The target is a bacterial transcriptional regulator.

Target sequence: MKKSRKRKIIRKVKSSSRKIYYGLNPKFEFLEELKNLILSSPPASFNRMAKRISGLGKVKLALVSGVFLNKENVADLLIVGNDIDRRRFKKFLQDLEAEIGTQLLYAIMDKEEFSYRRAMFDRFVRLMLEGPHEVLIDRIGL

Starting nanobody, numbered sequentially along the chain: QVQLQESGGGLVQAGGSLRLSCAASGNTASIENMGWYRQAPGKEREFVAAIDREGLPGYADSVKGRFTISRDNAKNTVYLQMNSLKPEDTAVYYCASNFGDYWGQGTQVTVSS

In silico complex, binder last:
């Protein structure tokens, strides 16, 4: 398992002195929820990223979360596969981190490890699957 | 902190058997599962088997039916019984807790044809 710098979860201390009257438009809040729904759709860059990940080895599953969705999760990237070329992965990761401007939290595991961890309700796998995520590659049938 | 110590590796002929042991010490209450990974020369480390506190095992497809993982709760020790060994099983075998929170130093298993 190769490490990346853990991203700190920054908690905003919410100010209670907000100007509520100009911000209480329910349609405005609905528009923000609709925007969040649209941003959760796979963009063209996710399709390009999926192609890059497919070239790393026998990839069976690739999920993105965290930074890629602007939402909290335990990792930004999960790759499940066999014969993953770690030199190519390292280069891919370096290029990707440069493109997005931050370090990524990630995990790589083979298919059998993933299956066992899922079956025993391992917390990491469970949070990645049950929390916010986008599936870039699925060859195992989530 | 958790310390893991493997033992039981060695040289064996194809078709033979070995039993690996991994003893855990330190903060063993934090261990939810223990398992084995292996790394052959020129290859990446791969999952072999794992077992949780309740004794639920899991295996890589390449070892199913030949390897058996078990645990001795009183000794905080996990065993890997390796039967019907093949040259392809030649690797350094590593014990891990919680899928790699802690690792042992590894023990060499060599299967000659």
């Amino acid at each position: 398992m190769k490490k990346s710098r853990k991203r700190k979860i920054i908690r905003k201390v919410k100010s209670s002195s907000r100007k509520i009257y100009y911000g209480l438009n329910p349609k405005f809040e609905f528009l923000e929820e609709l925007k969040n729904l649209i941003l959760s759709s796979p963009p063209a860059s996710f399709n390009r990223m999926a192609k890059r990940i497919s070239g790393l080895g026998k990839v069976k599953l690739a999920l993105v979360s965290g930074v890629f969705l602007n939402k909290e999760n335990v990792a930004d990237l999960l790759i499940v596969g066999n014969d993953i070329d770690r030199r190519r992965f390292k280069k891919f990761l370096q290029d990707l981190e440069a493109e997005i401007g931050t370090q990524l939290l990630y995990a790589i595991m083979d298919k059998e490890e993933f299956s066992y961890r899922r079956a025993m309700f391992d917390r990491f796998v469970r949070l990645m699957l049950e929390g916010p995520h986008e599936v870039l590659i699925d060859r195992i049938g989530l | 902190q958790v310390q893991l110590q493997e033992s039981g590796g060695g040289l064996v002929q194809a078709g033979g058997s070995l039993r690996l042991s991994c003893a855990a010490s330190g903060n063993t209450a934090s261990i939810e599962n223990m398992g084995w990974y292996r790394q052959a020369p020129g290859k990446e480390r791969e999952f072999v088997a794992a077992i949780d506190r309740e004794g639920l095992p899991g295996y890589a497809d390449s070892v199913k039916g030949r390897f058996t993982i078990s645990r001795d709760n009183a000794k905080n020790t996990v065993y890997l019984q390796m039967n019907s060994l093949k040259p392809e099983d030649t690797a350094v075998y590593y014990c891990a807790s919680n899928f790699g929170d802690y690792w042992g130093q590894g023990t060499q298993v060599t299967v000659s044809s």

All structures and binding outcomes here are computed predictions, not measurements.

Does the N33L/Y59R design enhance binding to the target?

Prediction: No, it is expected to reduce binding sharply. In the parent, the binder's Asn33 in CDR1 rests against the target's Met120, and its Tyr59 in CDR2 grazes the target's Glu112. Leucine beside methionine and arginine beside glutamate look compatible, yet the design has no reliable bound structure. Either substitution could be responsible, and both are dropped.

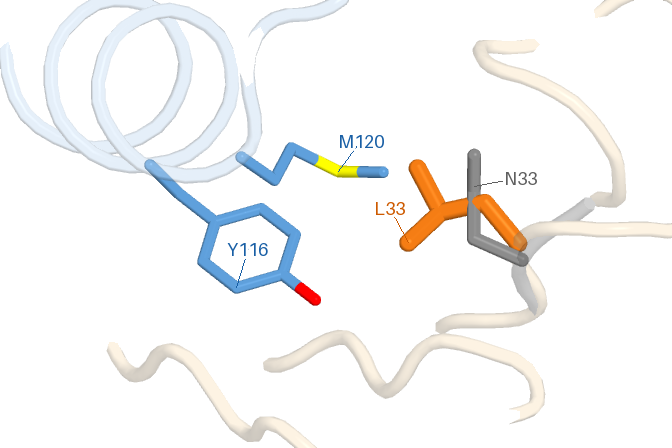
N33L is overlaid on the parent's pose, with the old side chain gray, the new one orange and the target's Tyr116 and Met120 blue. Dashes in these pictures mark polar contacts in a single prediction; a bond that most other predictions lack is treated as absent in the text.

Does L56Q/F99D weaken the interaction with the target?

Prediction: Yes, it greatly weakens the modelled interaction. The parent's Leu56 in CDR2 makes a backbone hydrogen bond with the target's Tyr116, while its Phe99 in CDR3 lies against the target's Tyr116, Arg117, Met120 and Asp122. With both hydrophobic side chains replaced by polar ones, no convincing complex forms, plausibly because nonpolar packing is lost. The parent stays.

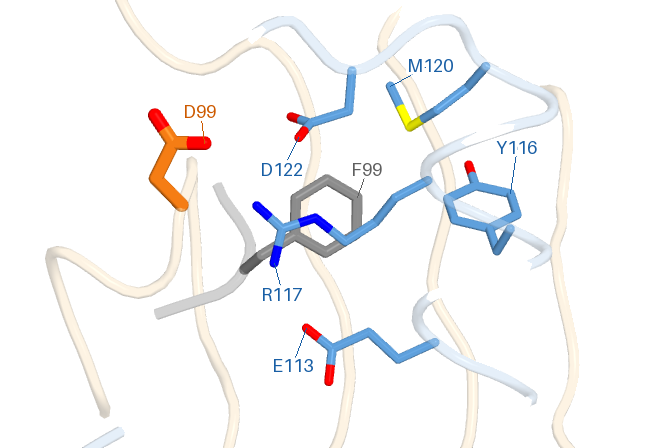
F99D is superimposed on the parent's pose with the target's Glu113, Tyr116, Arg117, Met120 and Asp122.

Should we worry that N33Y/G58L might disrupt binding?

Prediction: Yes, binding is predicted to worsen greatly. The binder's Asn33 contacts the target's Met120, and its Gly58 in CDR2 only brushes the target's Tyr116. Both substitutions add bulk, perhaps more than fits against this target helix, but the design cannot be placed reliably enough to tell. Neither is kept.

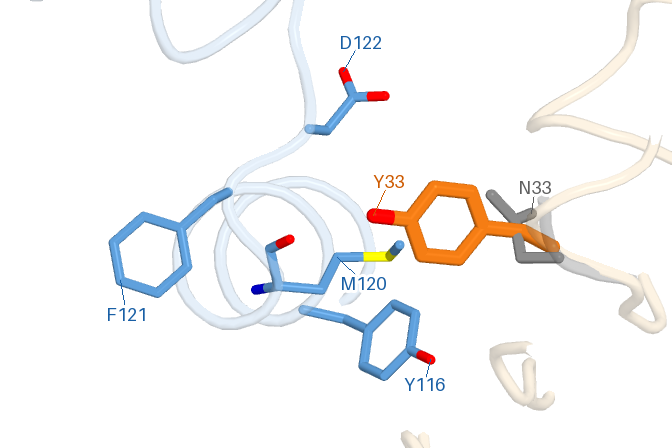
N33Y is laid over the parent's pose with the target's Tyr116, Met120, Phe121 and Asp122.

Can the D52T/G58D design out-bind the parent?

Prediction: No, it is expected to fall far short. The binder's Asp52 in CDR2 has a backbone hydrogen bond with the target's Tyr116, which the binder's Gly58 also skims. Threonine branches close to the backbone and aspartate is less flexible than glycine, so either might distort the loop. No trustworthy pose emerges, and the parent stands.

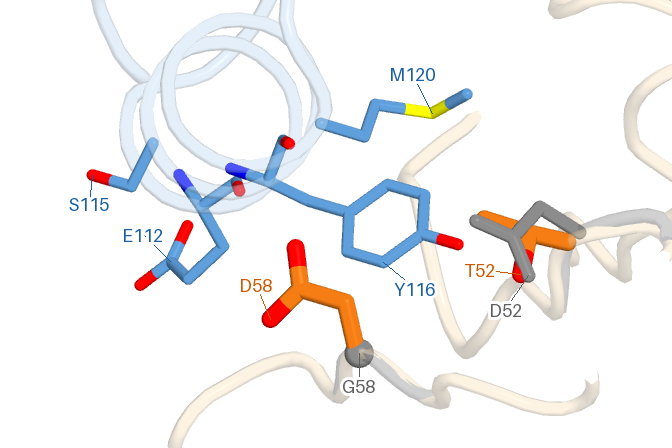
D52T/G58D is overlaid on the parent's pose with the target's Glu112, Ser115, Tyr116 and Met120.

Is the N33D design a weaker or stronger partner for the target?

Prediction: Much weaker, it appears. The binder's Asn33 leans on the target's Met120, whereas the aspartate version finds no dependable docking. The two side chains are nearly the same shape, so the likely problem is a negative charge beside nonpolar methionine, or the loss of the amide's hydrogen bond donor. Asparagine stays.

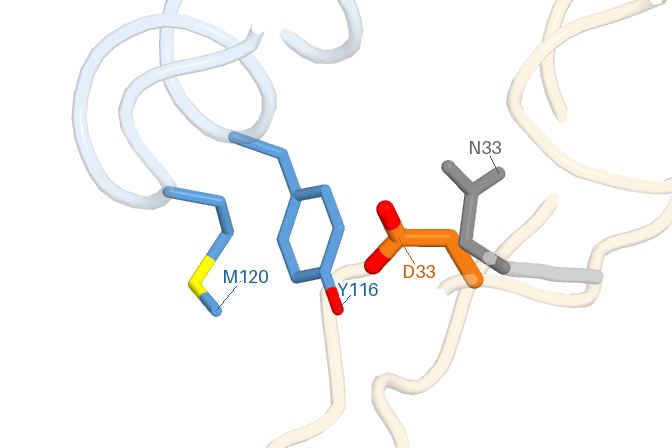
N33D is shown with the target's Tyr116 and Met120.

Does the L56V/P57S design enhance binding to the target?

Prediction: Yes, it is expected to enhance binding. The binder's Val56 keeps leucine's backbone hydrogen bond with the target's Tyr116 and adds packing against the target's Met120, a natural partner for a small hydrophobic side chain. The binder's Ser57, like proline before it, hardly reaches that tyrosine.

Neighbouring contacts shift too. The binder's Asn33 leaves the methionine to pack and hydrogen bond with the tyrosine, while its Asp52 gains the methionine contact and its Phe99 loses it. Neither substitution is tested alone, so the credit goes to the pair, and this design becomes the parent.

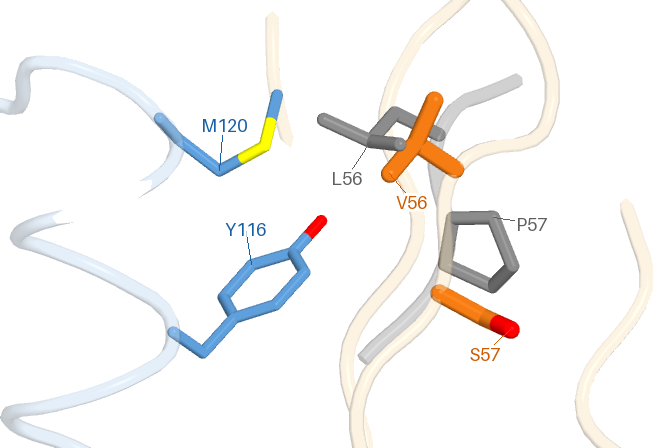
L56V/P57S is shown with the target's Tyr116 and Met120.

Does S57R/Y59R weaken the interaction with the target?

Prediction: Yes, the computed interaction is far weaker. The binder's Ser57 and Tyr59 make only glancing contact with the target's Tyr116 and Glu112, respectively, so lost contacts hardly explain why the design has no credible pose. Two long, positive side chains close together may unsettle CDR2. The parent is retained.

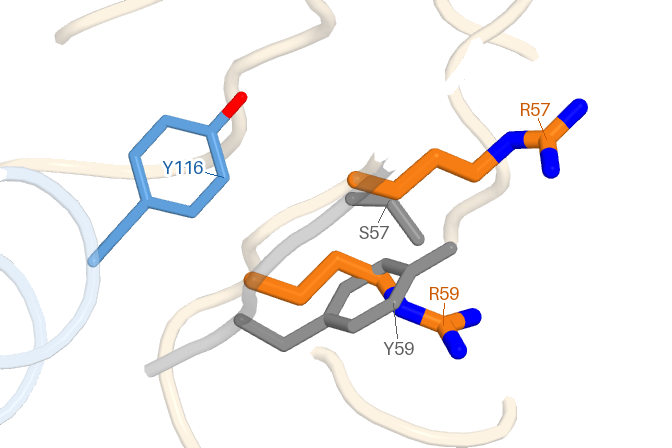
S57R/Y59R is shown with the target's Tyr116.

Is there reason to fear that F99Y might spoil binding?

Prediction: No, it seems to leave binding about the same. The binder's Tyr99 lies against the target's Tyr116, Arg117 and Asp122 just as phenylalanine does, suggesting that the shared ring is what counts. Elsewhere, the target's Tyr116 gains packing from the binder's Phe47, but loses packing from the binder's Asn33 and its backbone hydrogen bond with the binder's Asp52. With no clear gain, phenylalanine stays.

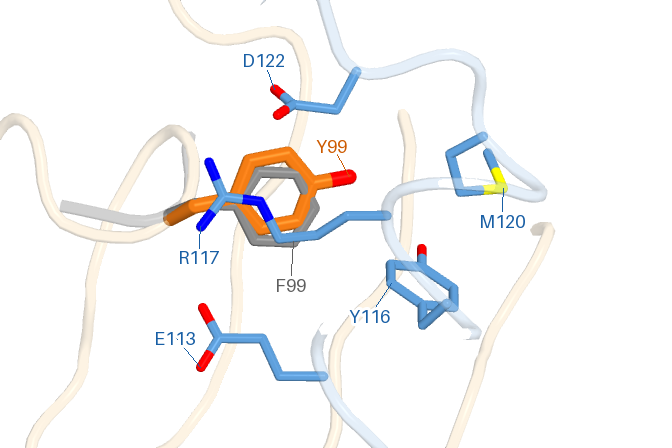
F99Y is shown with the target's Glu113, Tyr116, Arg117, Met120 and Asp122.

Can the G58A/F99L design out-bind the parent?

Prediction: No, its modelled binding falls far short. Leucine is hydrophobic but lacks the flat face that the binder's Phe99 offers to the target's Tyr116, Arg117 and Asp122. Alanine adds a methyl group where the binder's Gly58 just meets that tyrosine. Either could explain the lack of a reliable complex, and neither is carried forward.

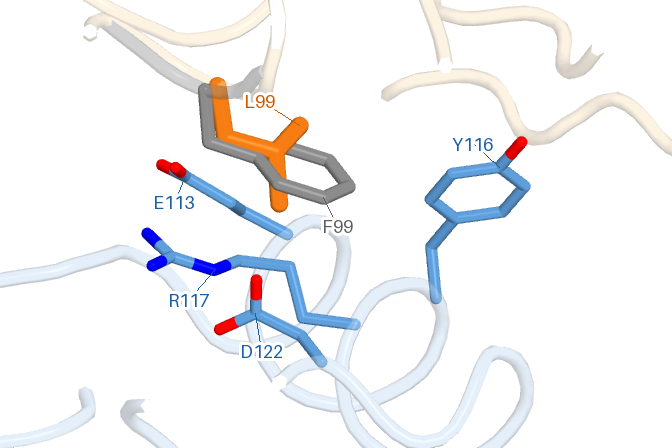
F99L is superimposed on the parent's pose with the target's Glu113, Tyr116, Arg117 and Asp122.

Is the I51S/S57P design a weaker or stronger partner for the target?

Prediction: Stronger, the modelling suggests. Both CDR2 positions only graze the target's Tyr116 before and after, so their own contacts do not explain the gain. Elsewhere, the binder's framework Phe47 gains a backbone hydrogen bond with the target's Asp110, and its Asn33 stops packing against the tyrosine. A smaller residue at 51 and the restored, rigid proline at 57 may together change how the binder sits. This design becomes the parent.

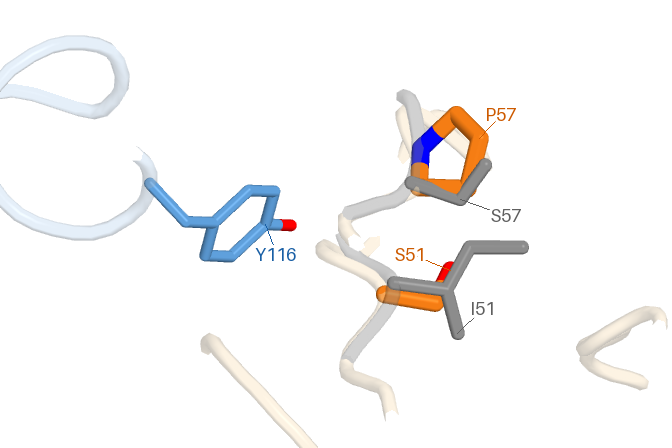
I51S/S57P is shown with the target's Tyr116.

Does the N33M/F99D design enhance binding to the target?

Prediction: No, predicted binding drops steeply. Methionine cannot reproduce the polar amide of the binder's Asn33, which hydrogen bonds with the target's Tyr116. Aspartate removes the binder's Phe99 ring from the target's Tyr116, Arg117 and Asp122. It might attract the arginine, but could also repel the target's aspartate. No convincing pose results, and the parent stays.

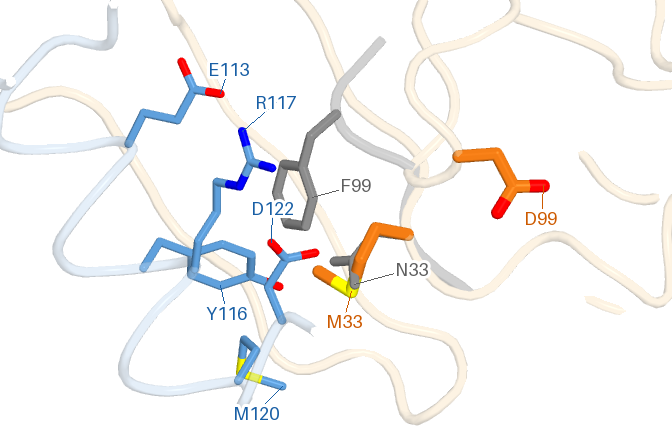
N33M/F99D is overlaid on the parent's pose with the target's Glu113, Tyr116, Arg117, Met120 and Asp122.

Does S51I/G58A weaken the interaction with the target?

Prediction: Yes, it should weaken it severely. The binder's Ser51 and Gly58 each lightly touch the target's Tyr116, and the new design has no dependable placement. Earlier parents dock with isoleucine at 51, so suspicion falls more on the loss of glycine, although this pair does not isolate it. Both substitutions are discarded.

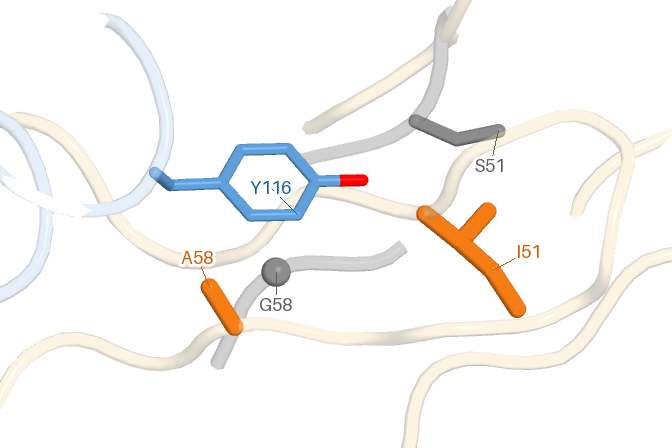
S51I/G58A is shown with the target's Tyr116.

Should we worry that G58N/F99W might disrupt binding?

Prediction: Yes, binding is predicted to be far worse. Tryptophan is aromatic, but may be too large for the place the binder's Phe99 occupies against the target's Tyr116, Arg117 and Asp122. The binder also loses Gly58 beside that tyrosine, however, so the absence of a credible complex says little about tryptophan alone. The parent stands.

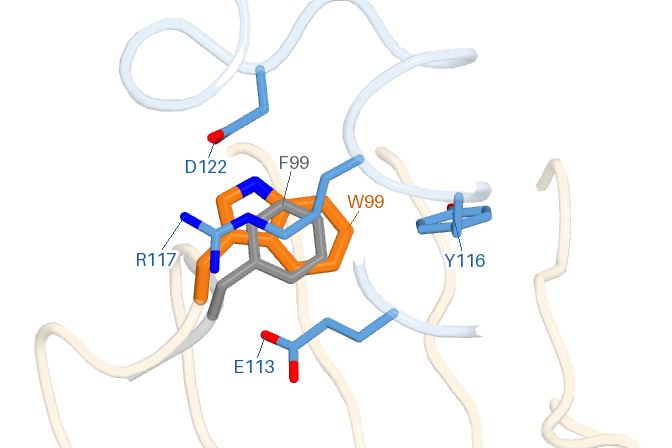
F99W is laid over the parent's pose with the target's Glu113, Tyr116, Arg117 and Asp122.

Can the G58Y design out-bind the parent?

Prediction: No, it is computed to fall far behind. The binder's Gly58 scarcely contacts the target's Tyr116, yet replacing it is enough to leave no reliable pose. Designs containing alanine, aspartate, asparagine or leucine here fare similarly. The position may have no room for a side chain, or may need a backbone shape that only glycine readily adopts. Glycine stays.

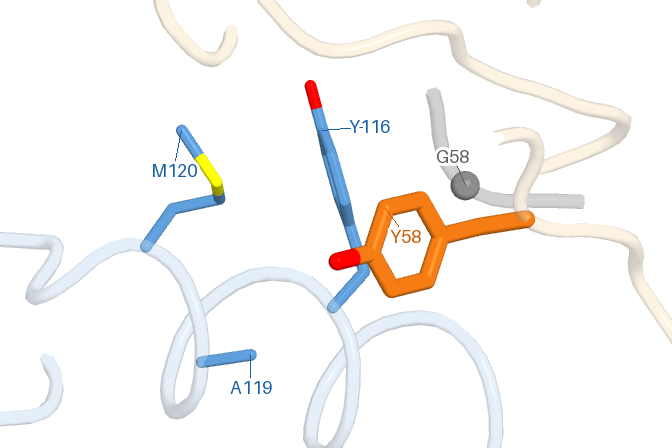
G58Y is shown with the target's Tyr116, Ala119 and Met120.

Is the P57Q design a weaker or stronger partner for the target?

Prediction: Weaker, it appears. The binder's Gln57 brushes the target's Tyr116 much as proline does. The binder's Asn33 regains packing on that tyrosine, but its Glu46 comes close to the like-charged Asp110 of the target. That repulsion, or a looser CDR2, may account for the loss. Proline is kept.

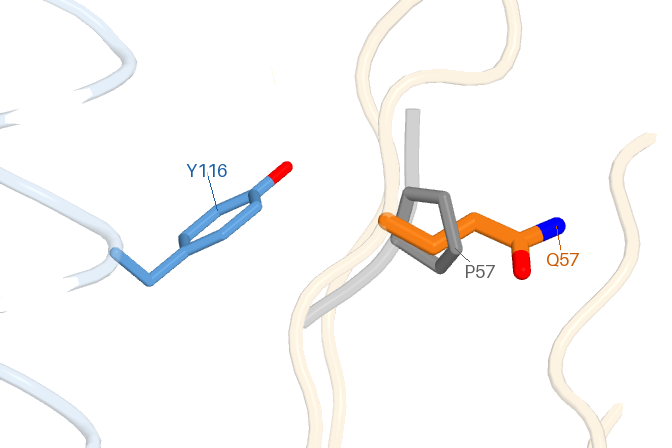
P57Q is shown with the target's Tyr116.

Does the P57H/F99Q design enhance binding to the target?

Prediction: No, it is expected to reduce binding greatly. Glutamine puts a flexible, polar chain where the binder's Phe99 meets the target's Tyr116, Arg117 and Asp122. Histidine removes the backbone restraint of the binder's Pro57, at the fringe of that tyrosine. The design does not dock convincingly, the two effects cannot be separated, and the parent remains.

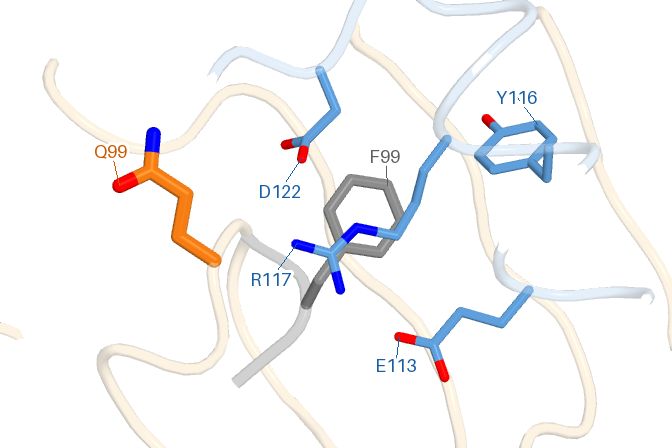
F99Q is superimposed on the parent's pose with the target's Glu113, Tyr116, Arg117 and Asp122.

Does D52N weaken the interaction with the target?

Prediction: No, the modelled interaction tightens. The binder's Asn52 keeps the backbone hydrogen bond with the target's Tyr116 and gives up aspartate's packing against the target's Met120. No new contact explains the gain. A neutral amide probably costs less than a charged carboxylate to shield from water beside these largely nonpolar side chains. This design becomes the parent.

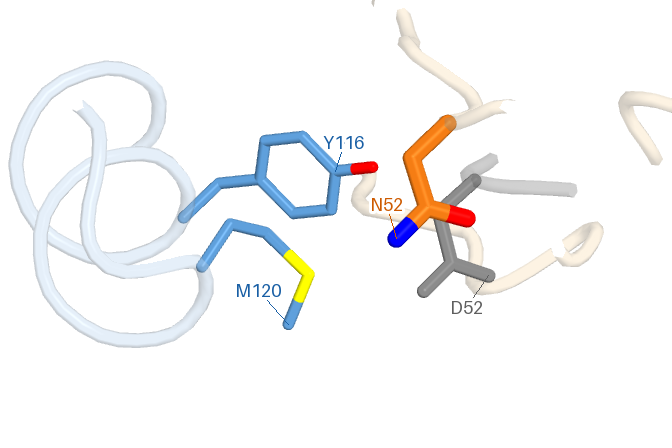
D52N is shown with the target's Tyr116 and Met120.

Is there reason to fear that N33D/V56Q might spoil binding?

Prediction: Yes, binding is predicted to worsen greatly. The binder's Asn33 only skims the target's Tyr116 in this parent, whereas aspartate hydrogen bonds with it. The binder's Gln56 keeps valine's backbone hydrogen bond with that tyrosine and its packing against the target's Met120. These contacts do not explain the loss, but added charge and polarity may be costly here, consistent with N33D alone. Neither substitution is kept.

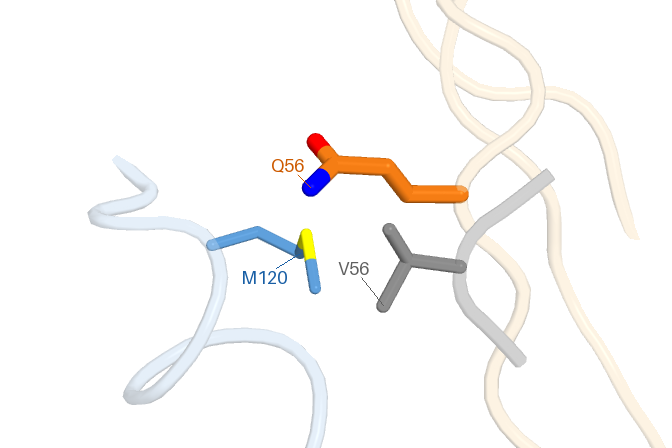
V56Q is shown with the target's Met120.

The best design overall carries I51S/D52N/L56V and is predicted to bind far better than the starting nanobody, with a confidently modelled interface.

Final sequence: QVQLQESGGGLVQAGGSLRLSCAASGNTASIENMGWYRQAPGKEREFVAASNREGVPGYADSVKGRFTISRDNAKNTVYLQMNSLKPEDTAVYYCASNFGDYWGQGTQVTVSS

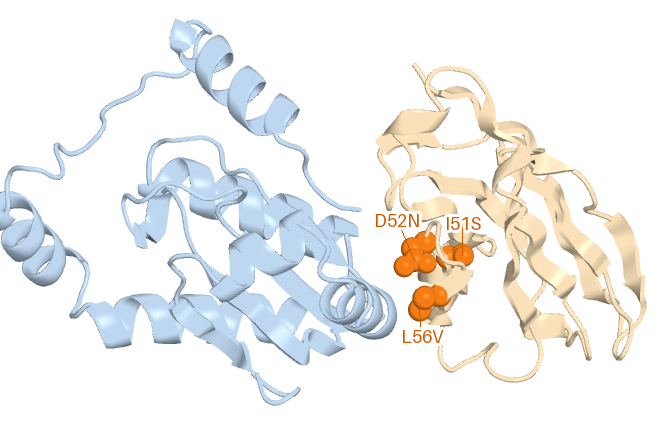
The final complex is shown with the target pale blue, the binder pale orange and the side chains that differ from the start as orange spheres.

The predictions favor a binder that gathers around the target's helical Tyr116 and Met120. In CDR3, they favor phenylalanine or tyrosine at position 99, lying against the target's Tyr116, Arg117 and Asp122. In CDR2, the binder's small Ala50 packs against the target's Tyr116, and its neutral Asn52 and compact, hydrophobic Val56 make backbone hydrogen bonds with it, the valine also touching the target's Met120. The predictions also favor the binder's Asn33, Pro57 and Gly58 despite their slight contacts, along with Ser51, whose benefit is seen only together with the return of proline.

The binder's framework supplies the rest of the modelled interface, though no substitution tests it. Its Tyr37 hydrogen bonds with the target's Glu113, and its Phe47 spans the target's Asp110, Glu112 and Glu113. Its Glu44 meets the target's Arg86, its Arg45 and Trp103 touch the target's Met1, and its Asp61 sits against the target's Glu112 despite their like charges.

The predictions argue against aspartate at binder positions 33 and 52, glutamine at 57 and any side chain at 58. They also disfavor nonaromatic residues at 99, larger residues at 33, glutamine at 56 and arginine at 59, although that evidence comes only from paired substitutions.